Mutating a helical minibinder against a Sinocyclocheilus CARD protein

An aspartate set among phenylalanines and other oily side chains is the landmark of this site. It belongs to a CARD domain-containing protein from Sinocyclocheilus, and the sequence here may be just one domain. Every structure below is computed, and every gain, loss or tie is an estimate rather than a measurement.

Target: MIFFLFVFPDCQMFLKKNFSLLVQNVKNIDPIIDDLVDLHPESAANVRAKSTDQEKMRKLLEQLLKVVLFTHQISSMLL

Starting binder, 70 residues: DEDDEEDIDSLIKVLKLLIKIAITAKKLVEVLLEIFNGDDDDDDDDHPKKIKKLIKKLEKLYKKFRKSVK

Structure prediction before any mutation:
């Protein structure tokens, strides 16, 4: 049960720490966007609308950070 | 250079695990909100069992995530 204290902060730290590296270097983003569709279809559409792989990855990481933060806050309130 | 390419592949694998964690956590929040809103009339009412399974899945995914980050 104590893993809730670490799972979402660890996810946030990974995203923030590797943000620039992922934006600069990931080229084949479509499989990642497909996984994002399962999580939040509107976010996946917004990511696909971007012109470049770098912009797509930036938008995707921004959306994931928001989702992780929101889920952490709701889980903490309800549990 | 080859090490750089492998580092990116590892980061992508960790990112995909993170997305699965988020999906599983979203499902858990949905079950908790059903309980909070009193919306369990039309189901088999085994919310503690669903919660236990989802927490167990989150724990397995988190362990994989931690191994991959290292």
């Amino acid at each position: 049960m104590i893993f809730f204290l670490f799972v979402f902060p660890d996810c946030q730290m990974f995203l923030k720490k590797n943000f620039s590296l992922l934006v600069q270097n990931v080229k084949n983003i479509d499989p990642i966007i497909d996984d994002l569709v399962d999580l939040h279809p509107e976010s996946a559409a917004n990511v696909r609308a971007k012109s470049t792989d770098q912009e797509k990855m930036r938008k995707l990481l921004e959306q994931l950070l928001k989702v992780v933060l929101f889920t952490h806050q709701i889980s903490s309130m309800l549990l | 250079d080859e090490d750089d390419e492998e580092d990116i592949d590892s980061l992508i694998k960790v990112l995909k695990l993170l997305i699965k964690i988020a999906i599983t956590a979203k499902k858990l929040v949905e079950v908790l909100l059903e309980i909070f809103n009193g919306d369990d009339d039309d189901d088999d009412d085994d919310h503690p069992k669903k919660i236990k399974k989802l927490i167990k899945k989150l724990e397995k995914l988190y362990k994989k995530f931690r191994k991959s980050v290292k």

The binder lays its first helix along a largely hydrophobic face, while its second helix meets that aspartate, the target's D10. Mutated positions are always the binder's, and the residues they touch are the target's. Each candidate is compared with the parent, meaning the best design so far.

The first candidate has I to A at position 12 and I to Q at position 23, first-helix residues resting on the target's V26 and L39 respectively. It is inferior by the score. Glutamine keeps L39 and hydrogen bonds to the D35 backbone, but alanine only grazes L22 and V26, so lost hydrophobic contact may be the cost.

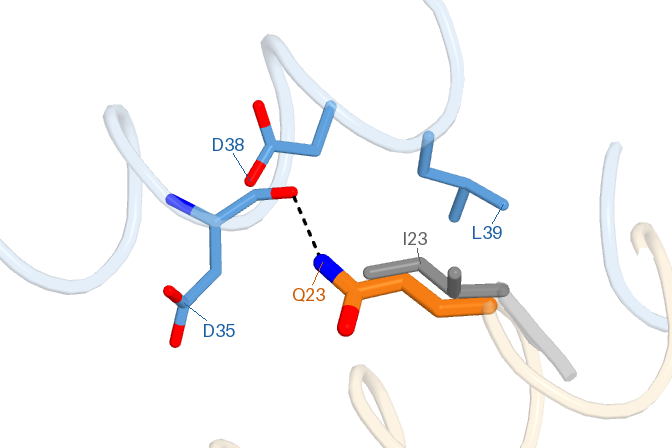
I to Q at position 23 beside D35, D38 and L39, with the old side chain gray, the new one orange and target residues blue. Each close-up shows one of several predicted models, with close polar atoms joined by dashes; only those that persist from model to model count as bonds in the text.

Next come L to I at position 33, which skims the target's L78, and F to M at position 65, which lies against D10, C11 and F14 from the second helix. The score is essentially level. Isoleucine stays peripheral and methionine keeps D10 and C11, suggesting that the ring's contact with F14 is dispensable.

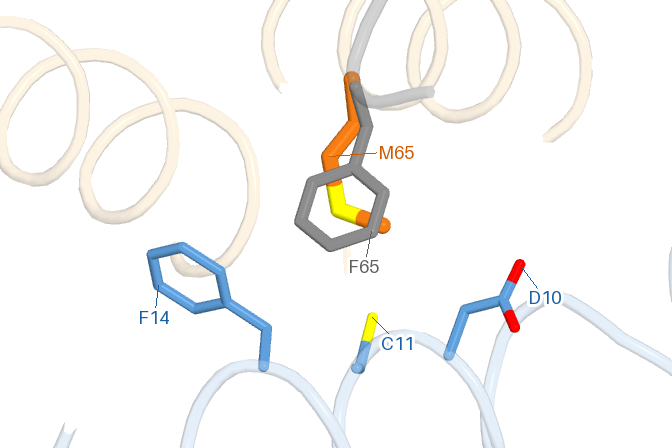
F to M at position 65, with target D10, C11 and F14.

Another candidate combines L to P at position 15, L to I at position 32 and R to Y at position 66. The leucines contact the target's I32, M57 and L61, and its L78, respectively, and the arginine pairs with D10. The modelled interface deteriorates sharply, leaving no reliable pose. A helix-breaking proline is the obvious suspect, though the salt bridge goes too.

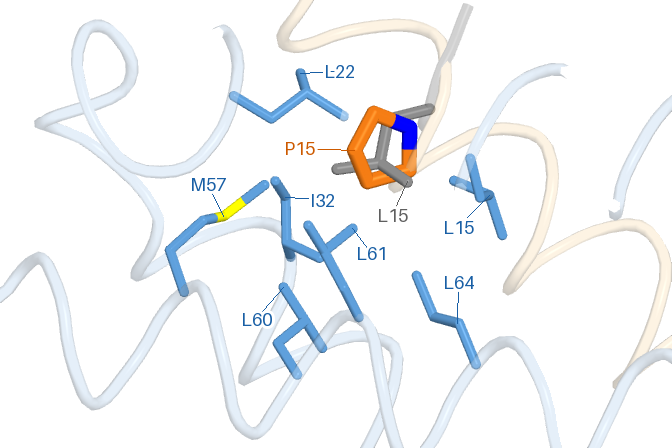
L to P at position 15, with target I32, M57 and L61.

Now take I to A at position 23 and K to Y at position 26, both on the target's L39, with F to Y at position 65, by D10, C11 and F14. The predicted effect is neutral. Alanine still touches L39, tyrosine 26 adds F70, and tyrosine 65 hydrogen bonds to D10 while leaving C11 and F14. Gains and losses may cancel.

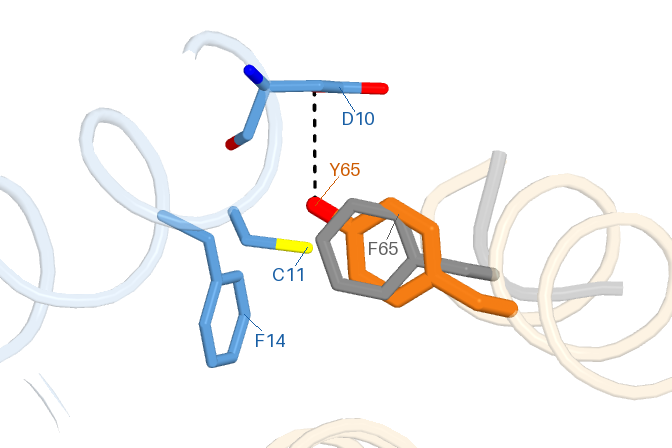
F to Y at position 65, with target D10, C11 and F14.

L to M at position 15, against the target's I32, M57 and L61, comes with E to Q at position 59, just within reach of F3. The pair is expected to hurt. Glutamine settles on F3, methionine trades L61 for L60, and the binder's L18 and I21 lose contacts. Flexible methionine may seat the helix less well than leucine.

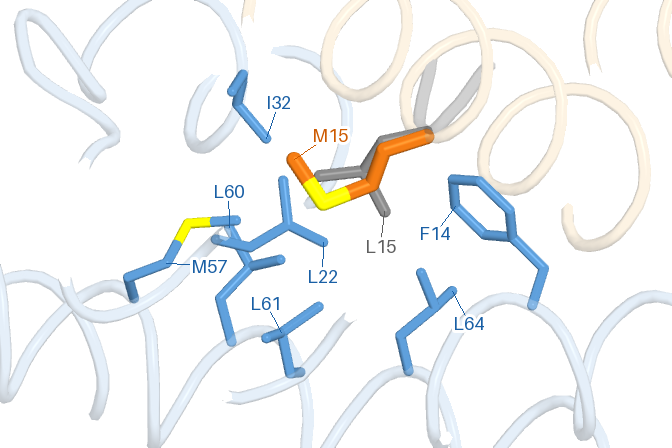
L to M at position 15, with target I32, M57, L60 and L61.

A to S at position 22 and I to L at position 23 alter neighbours that both touch the target's L39. The model sees little difference. Both keep L39 and leucine adds D38, so these modest changes of size seem to preserve the fit.

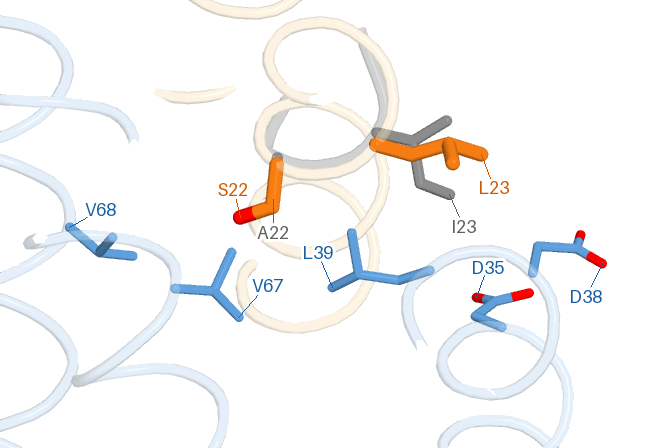
A to S at position 22 and I to L at position 23, with target D38 and L39.

The next mutations are I to R at position 19, L to M at position 33 and Y to R at position 62. The isoleucine lies on the target's D35 and L64, the leucine skims L78, and the tyrosine covers F6 and V7 and hydrogen bonds to D10. This candidate is far less likely to bind, by the model, which cannot place it with confidence. Despite the nearby aspartates, the arginines probably put charge where hydrophobic packing is needed.

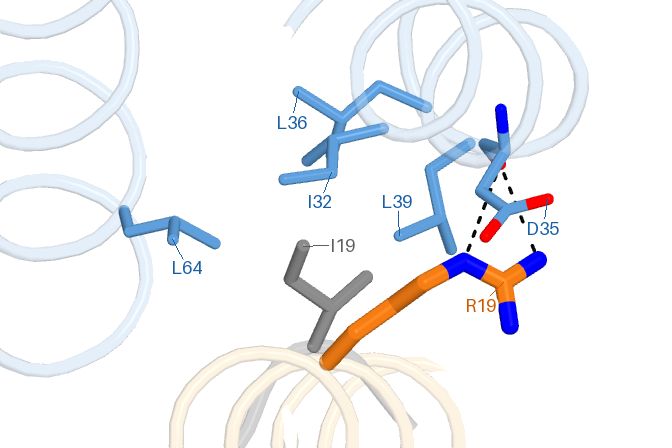
I to R at position 19, with target D35 and L64.

L to Y at position 15, on the target's I32, M57 and L61, is paired with L to M at position 58, on F3 and F4. The modelled interface deteriorates. The binder docks differently, with tyrosine at M1 and S75 and methionine at L64, perhaps because the ring does not fit the leucine's place.

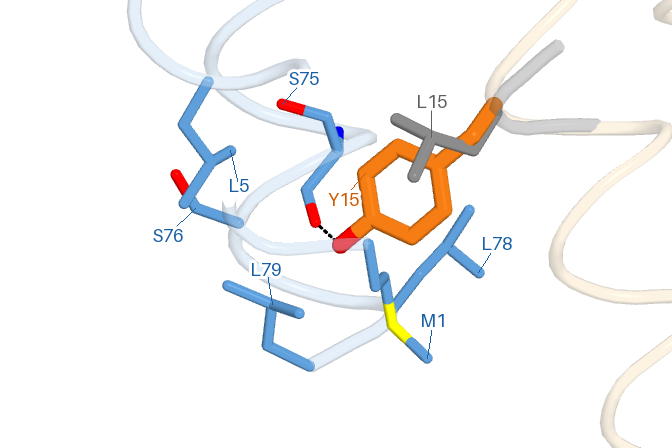
L to Y at position 15 near target M1 and S75, with the old binder laid onto the new pose.

Then come K to R at position 16, which hardly reaches the target's D35, and V to I at position 29, which rests on I74. The candidate is superior by the score and becomes the parent. Arginine forms a salt bridge with D35 and lies against I32, while isoleucine keeps I74. Arginine's longer reach is a plausible reason, though neither mutation is tested alone.

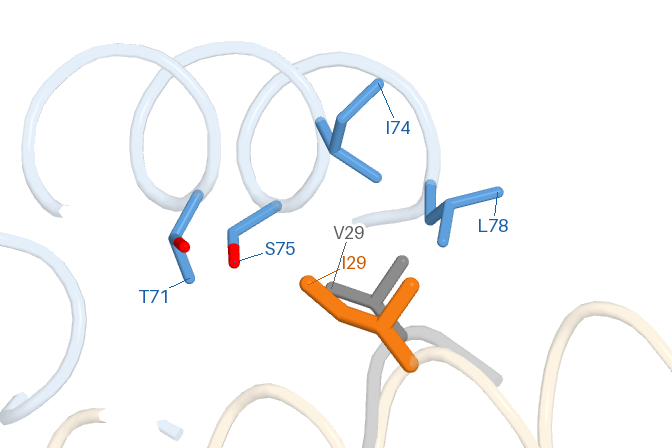
V to I at position 29, with target I74 and L78.

On this parent go I to M at position 8, I to M at position 21 and I to F at position 23. The first contacts the target's L21 and N25, the second brushes V7 and C11, and the third meets D38 and L39. The score hardly moves. Methionine 8 shifts toward L22 and V26, methionine 21 stays marginal, and phenylalanine reaches L36, H40 and V67. Contacts lost by the binder's I12, L15 and I19 may offset those gains.

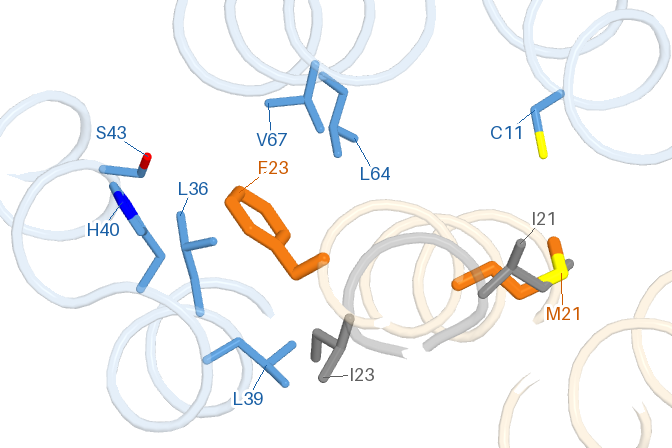
I to F at position 23 and I to M at position 21, with target C11, L36, L39, H40 and V67.

D to S at position 1 and D to P at position 39 change loop residues with no lasting hold on the target. They are expected to help, and both are carried forward. Neither new residue makes steady contact, so the interface does not explain the gain. Reduced negative charge or a stiffer loop is only a guess.

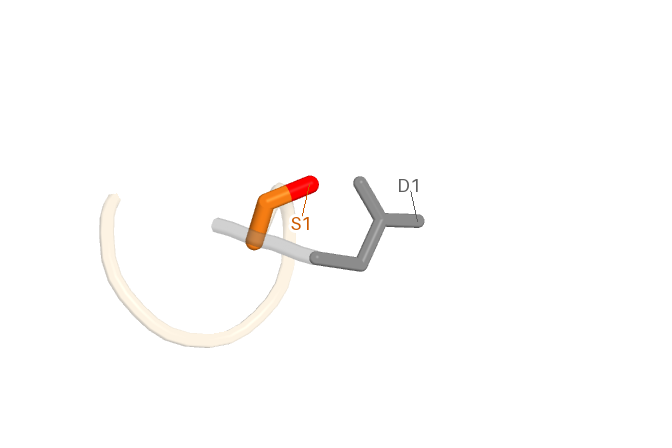
D to S at position 1, with the old binder laid onto the new pose and no target residue close enough to draw.

The following candidate has R to E at position 16, I to L at position 21 and F to R at position 36. The original arginine lies on the target's P31 and I32 and pairs with D35, the isoleucine touches C11, and the phenylalanine grazes L78. It is less likely to bind, by the model. Leucine moves to V7 and the new arginine rests on L78, but glutamate loses the salt bridge and probably repels D35.

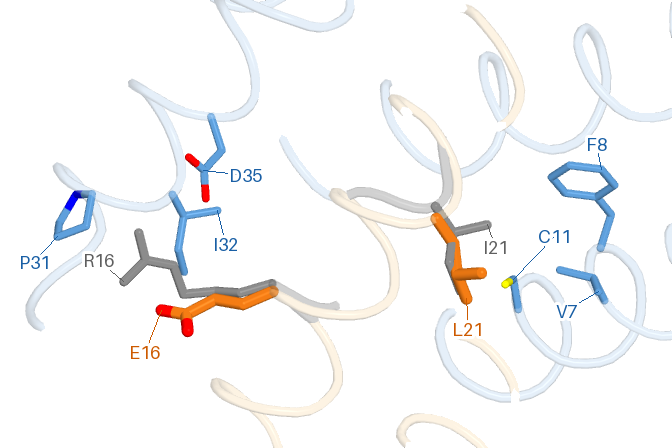
R to E at position 16 and I to L at position 21, with target V7, C11, I32 and D35.

L to R at position 28, without steady contact in this parent, accompanies F to K at position 36, at the fringe of the target's L78. The result is a tie by the score. Arginine leans on F4 and lysine remains marginal. Both charges can presumably stay in solvent.

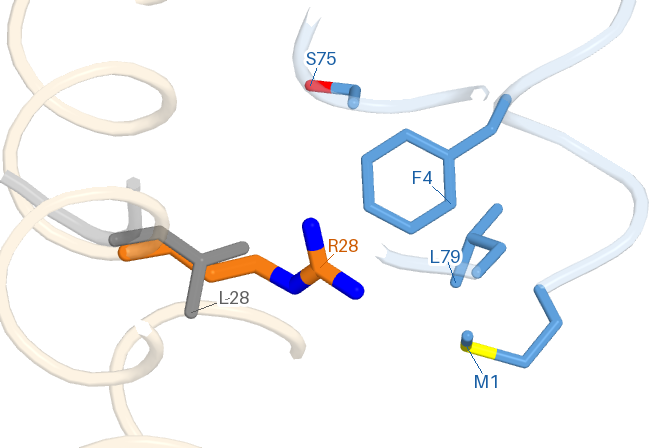
L to R at position 28, with target M1 and F4.

Next are L to F at position 11, against the target's F14, N18 and L21, and A to L at position 25, against F8. The candidate is greatly inferior by the score. Phenylalanine adds L22 and leucine adds F4, but the binder's R16 leaves I32 and its K26 loses a hydrogen bond to the L39 backbone. The extra bulk may wedge the helix out of place.

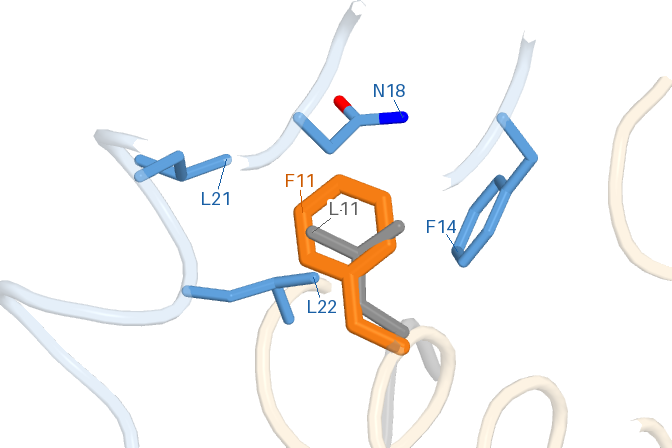
L to F at position 11, with target F14, N18, L21 and L22.

L to E at position 15, on the target's I32 and L61, joins I to V at position 23, on D38 and L39, and F to I at position 36, near L78. The modelled interface deteriorates badly, and no dependable pose emerges. Positions 23 and 36 accept other changes, so a carboxylate buried at 15 is the likeliest cause.

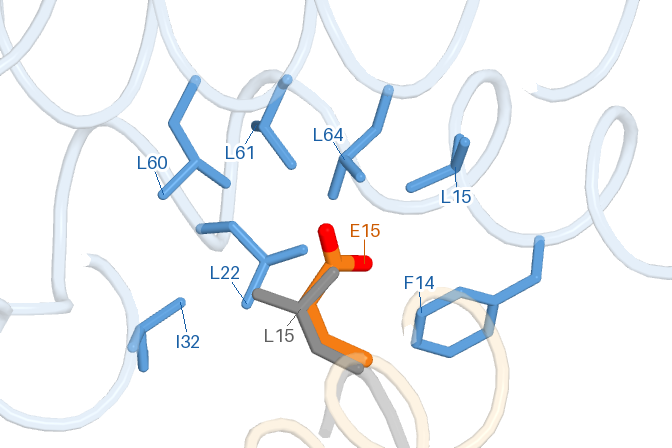
L to E at position 15 among target I32, L61 and L64, with the variant laid onto the earlier design's pose.

Another set is I to P at position 21, L to Y at position 32 and E to A at position 59, which touch the target's C11, L78 and F3 respectively. It is expected to hurt a great deal. Proline only brushes F8, tyrosine turns to M1, and alanine nearly loses F3. Contacts shift along the first helix, consistent with proline distorting it.

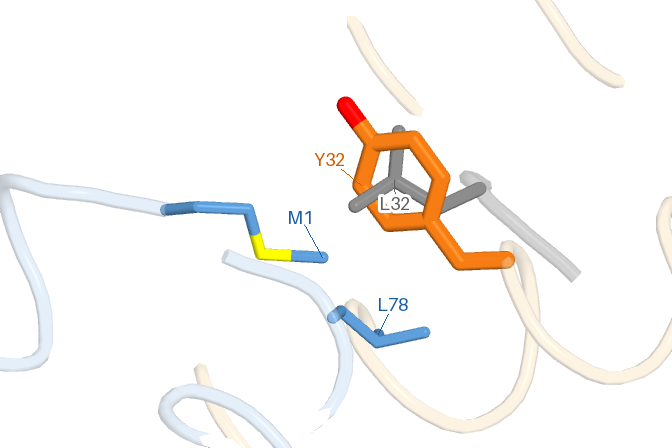
L to Y at position 32, with target M1 and L78.

L to M at position 11, on the target's F14, N18 and L21, comes with Y to M at position 62, on F3, F6, V7 and D10. This one is inferior by the score. Methionine 11 keeps its partners and adds L22, while methionine 62 lies on F3, F4 and V7. Losing the tyrosine's hydrogen bond to D10 may be what matters.

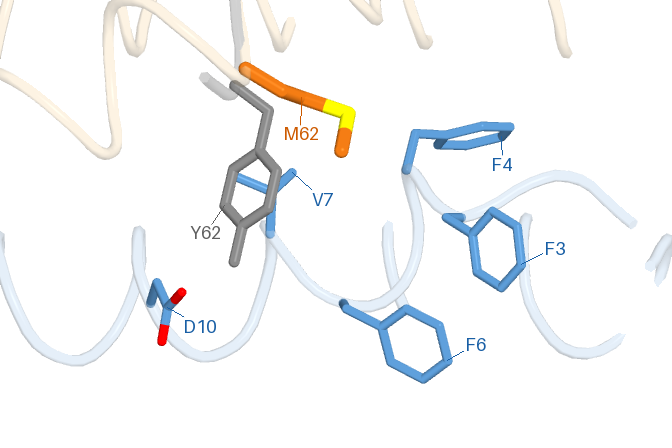
Y to M at position 62, with target F3, F6, V7 and D10.

Then there is L to K at position 18, against the target's C11 and L15, with K to R at position 26, which hydrogen bonds to the L39 backbone. By the model, binding is much less likely, and the pose is unresolved. Position 26 tolerates even tyrosine in an earlier candidate, which points to the cost of burying lysine at 18.

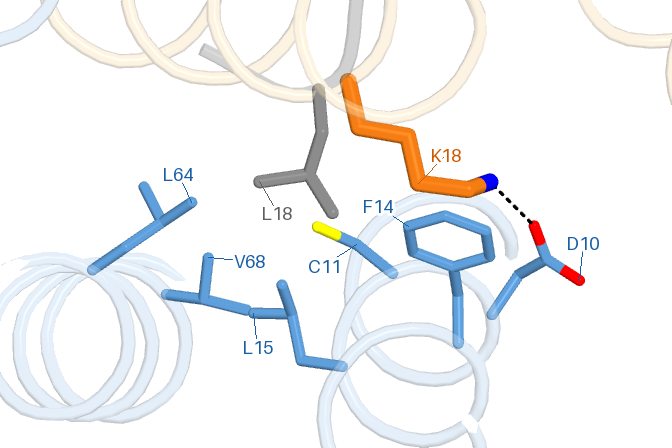
L to K at position 18, with target C11, F14 and L15.

D to I at position 3, A to L at position 22 and K to R at position 56 come together. Of the old residues, only the alanine has a steady contact, with the target's L39. The modelled interface improves, and all three are kept. Leucine now spans F8, L39, V67 and V68, isoleucine reaches L21 from its loop, and arginine stays clear. Leucine probably fills a hollow that alanine and serine leave open, though isoleucine may share the credit.

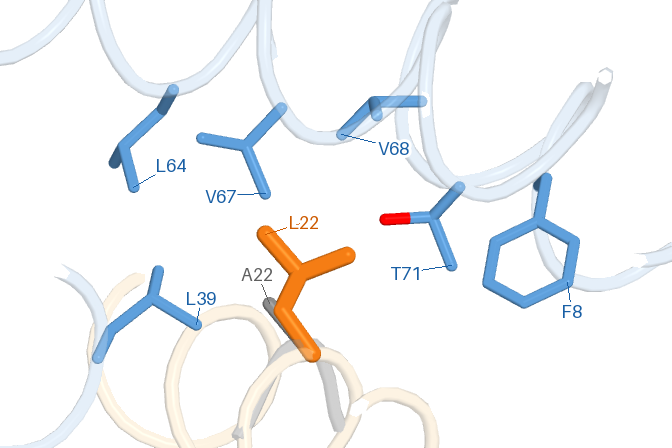
A to L at position 22, with target F8, L39, V67 and V68.

That candidate is the best overall, far superior to the start by the score and with a confidently predicted interface. It carries the new residues S1, I3, R16, L22, I29, P39 and R56.

Final binder: SEIDEEDIDSLIKVLRLLIKILITAKKLIEVLLEIFNGPDDDDDDDHPKKIKKLIRKLEKLYKKFRKSVK

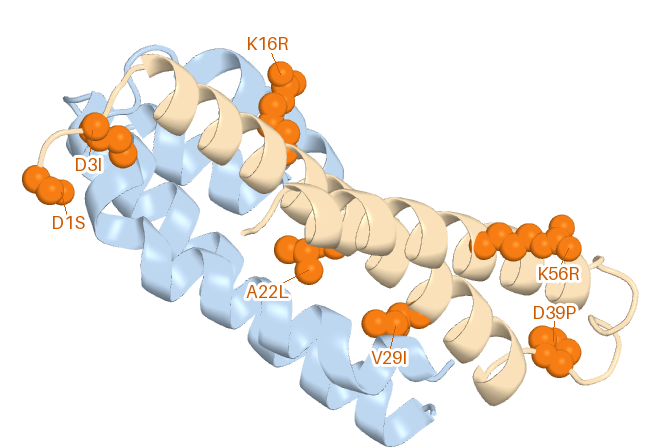
The final complex, with the target pale blue, the binder pale orange and side chains that differ from the start as orange spheres.

The predictions favor an unbroken first helix with an aliphatic face: leucine at binder positions 11, 15, 18 and 22 and isoleucine at 19, covering the target from F14 and L21 across I32 and L61 to L39 and V68. Isoleucine at 29 and leucine at 32 extend that face to I74 and L78. The favored polar partners are arginine at 16 for the target's D35 and tyrosine at 62 for its D10. Binder positions 23, 28, 36 and 65 look more forgiving.

Since mutations come in groups, these preferences are inferences. They argue against proline in the first helix, charge at 15, 18 or 19, an acid at 16, and replacing the leucine at 15 even with another hydrophobic residue. Added bulk is favored at 22, where there seems to be room, but not at 11 and 25 together.